The target was the transcriptional regulator NarP.

Target sequence: MILLDLNMKGMSGLDTLNALRRDGVTAQIIILTVSDASSDVFALIDAGADGYLLKDSDPEVLLEAIRAGAKGSKVFSERVNQYLREREMFGAEEDPFSVLTERELDVLHELAQGLSNKQIASVLNISEQTVKVHIRNLLRKLNVRSRVAATILFLQQRGAQ

Starting minibinder sequence: SRKRALKRWLRRLVEAQNEDEGYLPPPDGEEDRVIHVPPERLDRYLERFLRILEREGGINASIGEILKRFVRFLMRELAQ

The predicted pose of the binder on its target:
């Protein structure tokens, strides 16, 4: 087991982890850092980290996590676990909208305003049945399970208030 | 006010989702497809969430971040 103690910038941590894995290190690598930024968390986990612990944790909680990591368990601080659960729930960052037809994107824009299928049908001058088909297709293409999840993805990419 | 506008928008999103989610059932017994909020509890959840959001200083966060926090709040409330 390797504890990789990172500074606040974290720049060298990702490079170090990548170098260790590239060189064939198979040991448990646990990140210890002050950074709770979700982008830093995801970058290091996706590069092969087996744990991510925040230095500002209670010392007794931190020691218990380190002991669990030494036994081969994956170990994450609670805030990091929250980020991982949110990523599973809401999907990964990319430009997912390139796969949508123009009509599907029109429907997505309106449903993000909180409009019902009937209201969307009226705004776009199409049948409610056609709206339902577009919503089903866009949810499938975006790999999300609900119109609220699609709205979250839309707002992340568009930066709307 | 921003709080009032957020409340209206969050209400509309939940109501639209509740209204439409019985239309396209999943292919099988996969059951985490929908956040289904009992309509009689929606106002209570909205008020509680907005109180928490204000207390934690989140009222000025991006709309997308607020919605993510709201979904997480609802999942915890509905799991009880």
């Amino acid at each position: 087991m390797i504890l990789l103690d990172l500074n606040m910038k974290g720049m060298s941590g990702l490079d170090t982890l990548n170098a260790l894995r590239r060189d064939g290190v198979t040991a448990q690598i646990i990140i210890l850092t002050v950074s709770d930024a979700s982008s830093d968390v995801f970058a290091l986990i996706d590069a092969g980290a087996d744990g991510y612990l925040l230095k500002d944790s209670d010392p007794e909680v931190l020691l218990e996590a380190i002991r669990a990591g030494a036994k081969g368990s994956k170990v994450f601080s609670e805030r990091v676990n929250q980020y991982l659960r949110e990523r599973e729930m809401f999907g990964a960052e990319e430009d997912p909208f390139s796969v949508l037809t123009e009509r599907e994107l029109d429907v997505l824009h309106e449903l993000a305003q909180g409009l019902s299928n009937k209201q969307i049908a009226s705004v776009l001058n199409i049948s409610e049945q056609t709206v339902k088909v577009h919503i089903r297709n866009l949810l499938r293409k975006l790999n999300v399970r609900s119109r609220v999840a699609a709205t979250i993805l839309f707002l992340q990419q568009r930066g709307a208030q | 006010s921003r709080k009032r506008a957020l409340k209206r928008w969050l209400r509309r999103l939940v109501e639209a989702q509740n209204e439409d989610e019985g239309y396209l059932p999943p292919p099988d017994g996969e059951e985490d497809r929908v956040i289904h909020v009992p309509p009689e509890r929606l106002d209570r959840y909205l008020e509680r969430f907005l109180r928490i959001l204000e207390r934690e200083g989140g009222i000025n966060a991006s709309i997308g971040e607020i919605l993510k926090r709201f979904v997480r709040f609802l999942m915890r409330e509905l799991a009880q």

Nothing was measured experimentally; all structures and effects on binding were predicted by computation.

The first variant carried P25S+G64A. In the starting binder, loop residue Pro25 had no stable target contact, and Gly64 in helix 4 grazed target Leu155. The P25S+G64A form was predicted to grip the target more tightly and became the incumbent, the design on which further edits were made. Ser25 lightly touched target Ser146, while Ala64 brushed target Ile152, Leu155 and Gln156. Alanine may have steadied the helix while adding a little contact surface, although neither edit was tested alone.

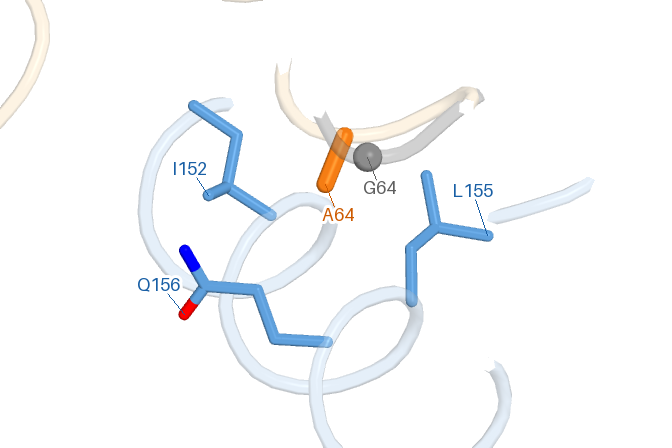
G64A is shown near target Ile152, Leu155 and Gln156, with the old residue in gray, the new side chain in orange and target residues in blue. Only one of the repeated predictions is pictured each time, with dashes for its possible hydrogen bonds; the description keeps to bonds found in a majority of the models.

E21L+L67F altered binder loop residue Glu21, which grazed target Arg147, and Leu67 in helix 4, which rested against target Val148, Thr151 and Ile152. In a word, predicted binding was worse, and the incumbent stood. Leu21 made no stable contact, whereas Phe67 kept leucine's partners and added target Leu155. The binder shifted, gaining contacts along helix 1 but losing the packing of its Asp20 against target Asn117. The larger ring may have displaced the binder despite reaching more of the surface.

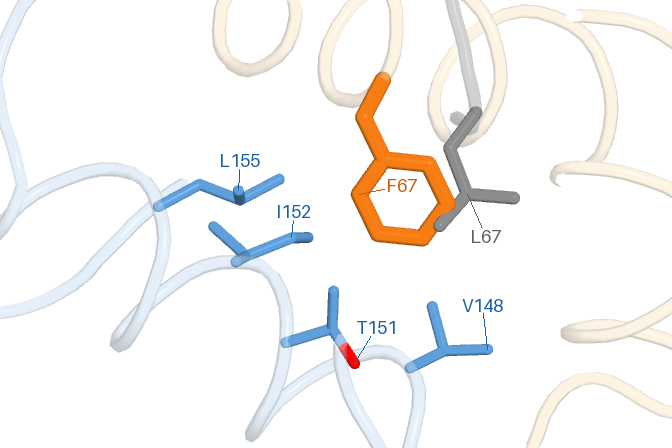
L67F is shown with target Val148, Thr151, Ile152 and Leu155.

R12N+D20I replaced two charged binder residues. Arg12 in helix 1 hydrogen-bonded to the backbone of target Gln113 and lay against Gly114. Loop residue Asp20 packed against target Asn117, bonded to its backbone and formed a salt bridge with Arg147, though it sat near the like-charged Glu128. For predicted binding, the pair was strongly detrimental and was discarded. The variant could not be placed reliably on the target. Isoleucine cannot supply aspartate's polar interactions, a plausible cause, but shortening residue 12 may also have mattered.

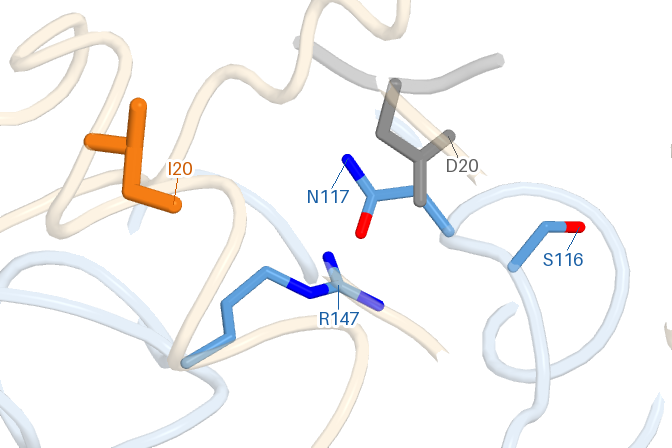
D20I is shown with target Ser116, Asn117 and Arg147, with the variant superimposed on the earlier design's pose.

G22D+I63P changed binder loop residue Gly22, which had no lasting target contact, and Ile63 in helix 4, which skimmed target Leu155. This form was predicted to hold the target more tightly and became the incumbent. Neither new residue gained a partner, but the binder repositioned. Its Ala16 now met target Arg147, and its Asp20 no longer packed against target Asn117 or lay near Glu128. The benefit may therefore have been indirect, perhaps including relief of charge repulsion.

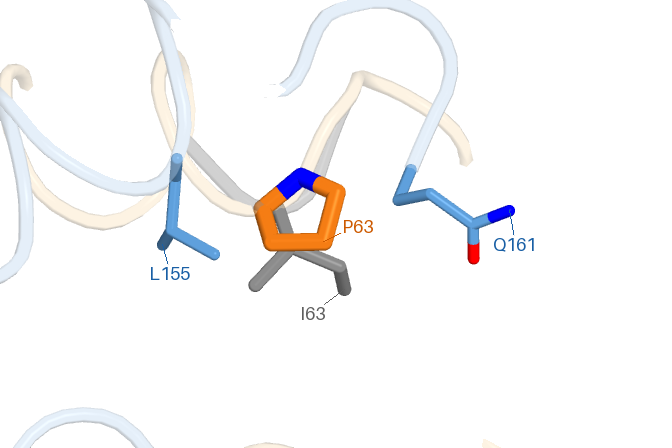
I63P is shown with target Leu155 and Gln161, with the old binder superimposed on the new pose.

A16L+Q17A edited neighbors in binder helix 1. Ala16 lay against target Arg147, while Gln17 hydrogen-bonded to target Ser146 and the backbone of Val148, against which it also packed. In short, the predicted result was far worse, and neither edit was kept. No dependable binding arrangement emerged. Leucine may have crowded a close approach to the target, and alanine could not reproduce glutamine's hydrogen bonds; either could have been responsible.

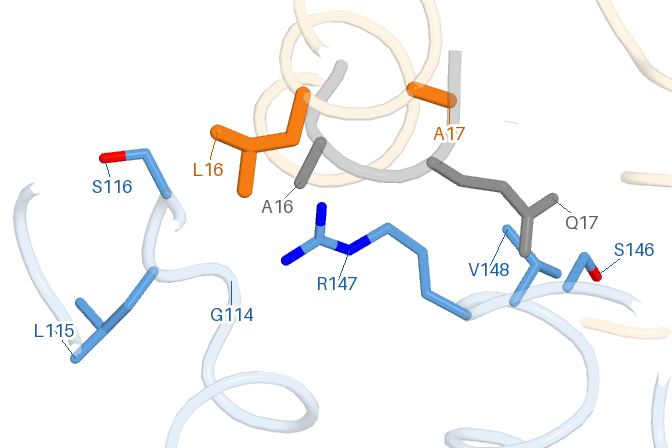
A16L+Q17A is shown with target Gly114, Leu115, Ser116, Ser146, Arg147 and Val148.

L67M+V71G fell in binder helix 4, where Leu67 covered target Val148, Thr151 and Ile152 and Val71 just reached Val148. As far as modelled binding went, the pair was highly detrimental, and the incumbent remained. The variant's position on the target was uncertain. A more flexible methionine and a helix-weakening glycine may together have loosened this hydrophobic contact.

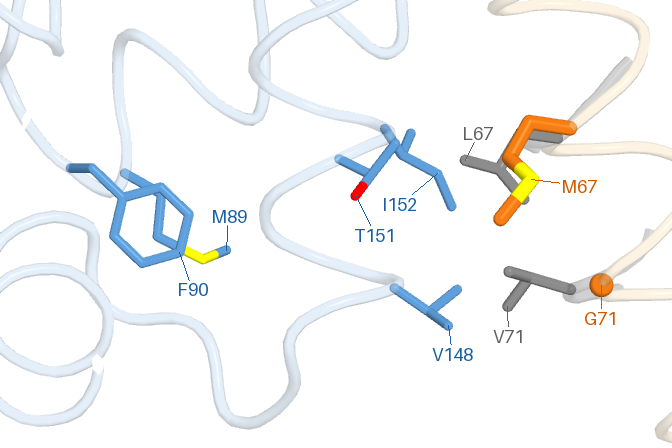
L67M+V71G is shown with target Met89, Phe90, Val148, Thr151 and Ile152.

W9Q replaced Trp9 in binder helix 1, which hydrogen-bonded to the backbone of target Ala112 and lay across Gln113 and Leu155. The W9Q form was predicted to grip far less tightly and was dropped. Gln9 bonded to the backbone of target Gln113 but retained none of the packing, and a new contact between binder Leu24 and target Arg140 did not compensate. This single edit suggested that the broad indole ring supplied something a hydrogen bond alone could not.

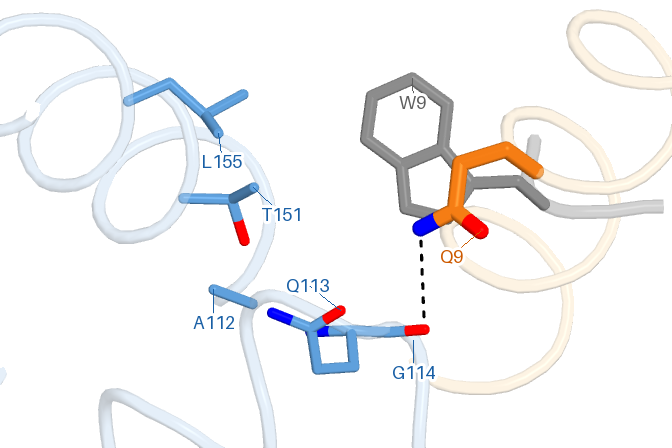
W9Q is shown with target Ala112, Gln113, Gly114, Thr151 and Leu155.

Y23I+K68E changed binder loop residue Tyr23, which lacked a consistent partner, and Lys68 in helix 4, which leaned on target Ile152. In a word, the prediction was better, and both edits entered the incumbent. Ile23 packed against target Lys132, Ile135 and Arg136. Glu68 kept the Ile152 contact and hydrogen-bonded to target Gln156, and binder Asp22 gained a salt bridge to target Lys132. Isoleucine plausibly suited a patch formed by Ile135 and the aliphatic stems of its basic neighbors, though the gain could have come from either site.

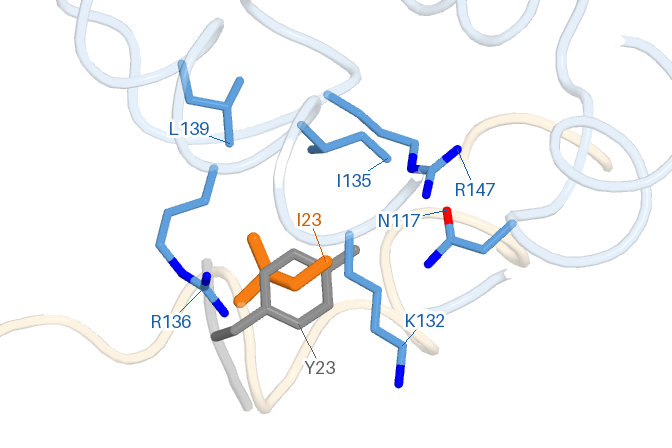
Y23I is shown with target Asn117, Lys132, Ile135, Arg136, Leu139 and Arg147.

R12H+L67T altered binder Arg12, by then resting only on target Gly114, and binder Leu67, still against target Val148, Thr151 and Ile152. For computed binding, the combination was severely detrimental and was not adopted. His12 preserved the Gly114 contact, but Thr67 reached only Ile152. The lost packing pointed to the smaller, more polar threonine as the likelier cause, without excluding an effect of histidine.

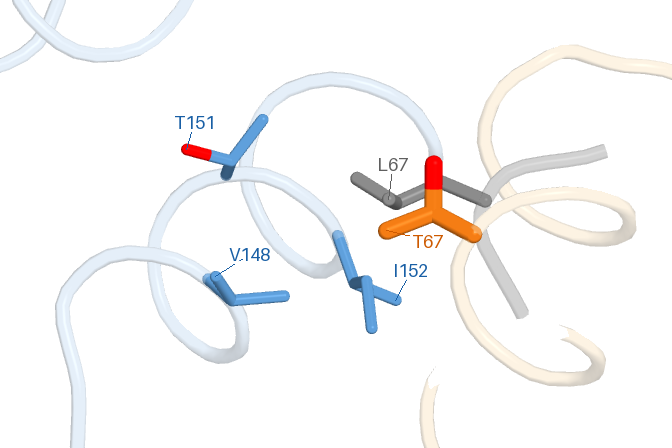
L67T is shown with target Val148, Thr151 and Ile152.

D22Y+D32W exchanged two binder aspartates for aromatic residues. Asp22 paired with target Lys132, while Asp32 in helix 2 had no stable contact in this incumbent. The resulting form was predicted to hold the target much less tightly and was set aside. Tyr22 found no partner, and Trp32 only brushed target Ser146, Ala149 and Ile152. Binder Gln17 and Ile23 also lost their packing against target Arg147 and Ile135, respectively. Removing negative charge near a basic surface probably contributed.

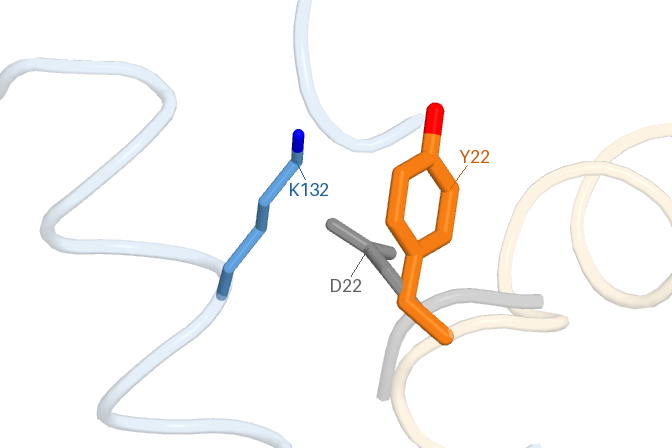
D22Y is shown with target Lys132.

L13F+A16T enlarged two residues of binder helix 1: Leu13, which sat against target Gly114 and Thr151, and Ala16, which met target Arg147. Put briefly, predicted binding was far worse, leaving the incumbent unchanged. No well-defined complex was obtained. The helix may have approached the target too closely to accept the added bulk at one or both positions.

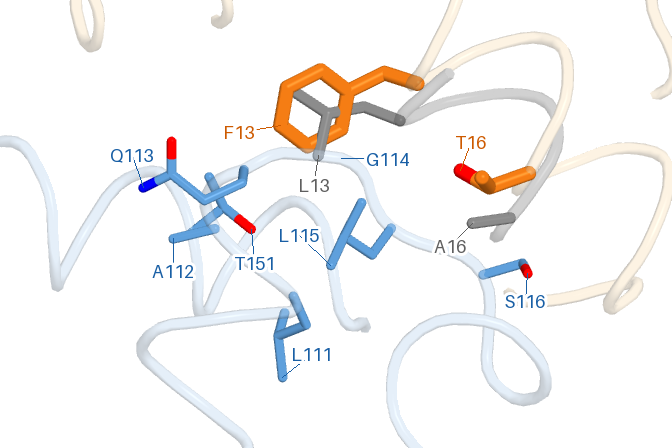
L13F+A16T is shown with target Leu111 through Ser116 and Thr151.

I35N replaced Ile35 in binder helix 2, which made no persistent target contact. As far as predicted binding went, the edit was beneficial, and it was carried forward. Asn35 lightly touched target Ser146, while binder Val34 ceased to pack against target Arg145. A polar side chain may have suited this edge of the interface, but the contacts did not clearly explain the gain.

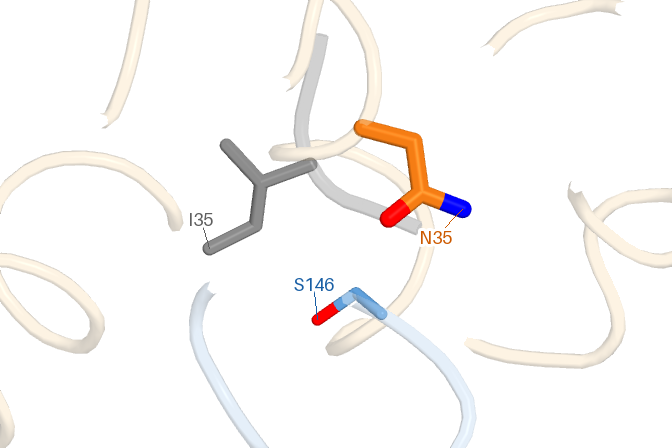
I35N is shown with target Ser146.

A16G+L67F removed the binder Ala16 methyl group that met target Arg147 and enlarged binder Leu67, which covered target Val148, Thr151 and Ile152. This form was expected to grip far less tightly and was rejected. It had no reliable placement on the target. Phenylalanine had already appeared in a milder loss on an earlier incumbent, so glycine may have added a penalty by destabilizing helix 1 or giving up its contact.

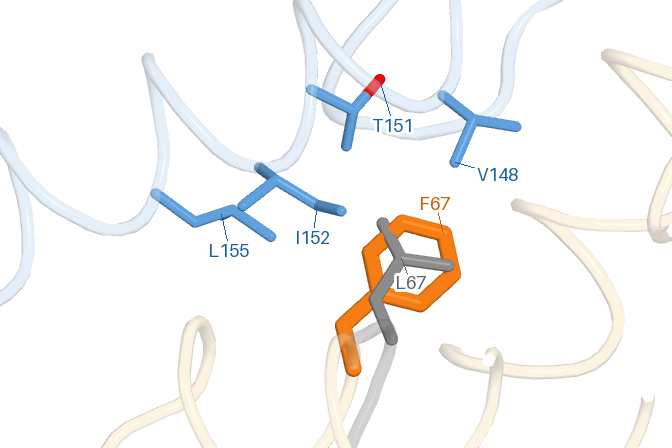
L67F is shown beside target Val148, Thr151, Ile152 and Leu155.

L13K+D28N changed binder Leu13, which contacted target Gly114 and Thr151, and binder loop residue Asp28, which formed a salt bridge with target Arg145. The computed outcome was, in short, far worse, and the incumbent was retained. The binding geometry was unresolved. Lysine probably placed a charge in a site suited to nonpolar packing, while neutral asparagine could not maintain the salt bridge.

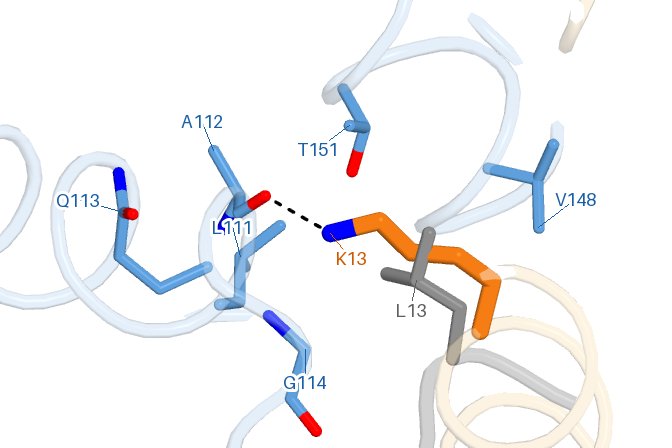
L13K is shown with target Leu111 through Gly114, Val148 and Thr151.

E19M+E68K replaced Glu19 in binder helix 1, which grazed target Ser116, and restored lysine in place of binder Glu68, which packed against target Ile152 and bonded to Gln156. For predicted binding, the pair was strongly detrimental and was not kept. Met19 still grazed Ser116, and Lys68 retained Ile152 but lost the hydrogen bond. Binder Gln17 and Asp22 lost their polar links to target Ser146 and Lys132, although binder Arg12 and Leu24 gained contacts with target Gln113 and Leu139. The result was consistent with a preference for an acidic binder, though the reversal at position 68 was not isolated.

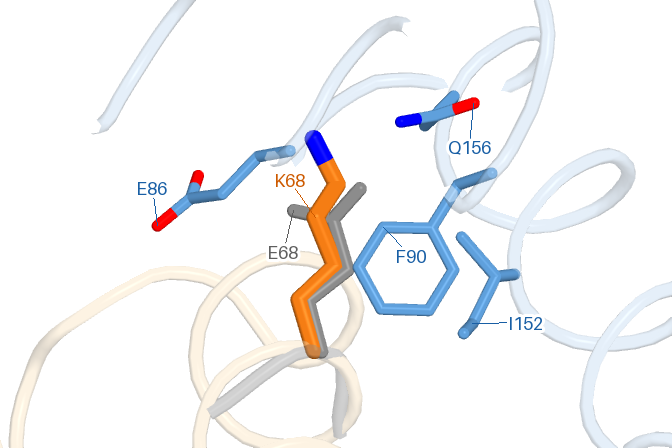
E68K is shown with target Glu86, Phe90, Ile152 and Gln156, with the old binder superimposed on the new pose.

R12L+Q17E altered binder Arg12, which lay against target Gly114, and binder Gln17, which hydrogen-bonded to target Ser146 and the backbones of Arg147 and Val148 while packing against the latter two. This form was predicted to grip less tightly, and the incumbent stood. Leu12 kept the Gly114 contact. Glu17 retained most interactions but lost the bond to the Val148 backbone, and a salt bridge between binder Asp32 and target Arg145 disappeared. Hydrogen-bond geometry may have mattered more here than added negative charge, although leucine could also have contributed.

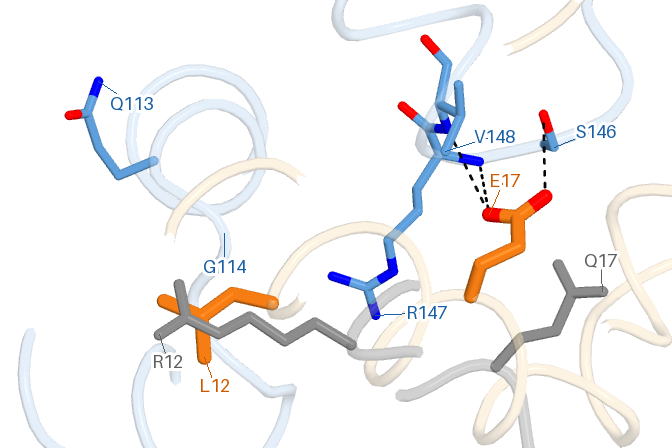
R12L+Q17E is shown with target Gln113, Gly114, Ser146, Arg147 and Val148.

The best design overall carried G22D+Y23I+P25S+I35N+I63P+G64A+K68E. It was predicted to bind far better than the starting design, and its interface was modelled with confidence.

Final sequence: SRKRALKRWLRRLVEAQNEDEDILSPPDGEEDRVNHVPPERLDRYLERFLRILEREGGINASPAEILERFVRFLMRELAQ

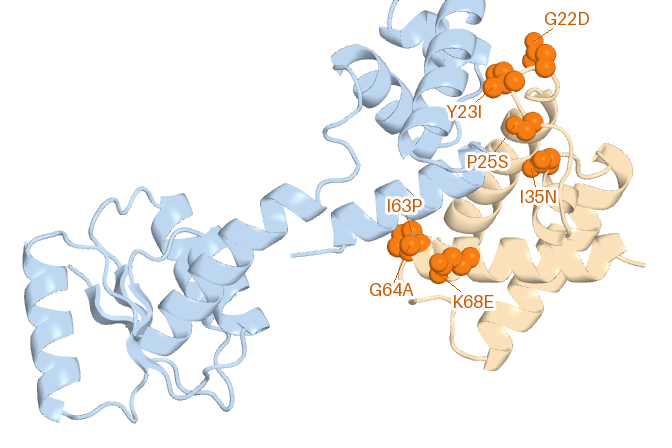
The final complex is shown with the target in pale blue, the binder in pale orange and the side chains that differ from the start as orange spheres.

The predictions favored a binder that engaged NarP through helices 1 and 4 and an acidic loop. In helix 1, they favored a large aromatic hydrogen-bond donor, Trp9, against target Ala112, Gln113 and Leu155, and an aliphatic Leu13 against target Gly114 and Thr151. A small Ala16 and a neutral amide at Gln17 suited the target stretch from Ser146 to Val148. In helix 4, Leu67 fitted target Val148, Thr151 and Ile152, flanked by a compact Ala64 and by Glu68, which bonded to target Gln156. Binder Ile23 added nonpolar packing around target Ile135. Carboxylates met the target's basic residues, with binder Asp20 pairing with Arg147, Asp22 with Lys132, and Asp28 and Asp32 with Arg145.

The predictions disfavored trading away the Trp9 ring, adding bulk or charge at binder position 13, resizing Ala16, replacing Gln17 or Leu67, introducing glycine into the contacting helices and removing the interface carboxylates. Only the preferences for tryptophan over glutamine at position 9 and asparagine over isoleucine at position 35 rested on single edits; the rest were inferred from paired edits and modelled contacts.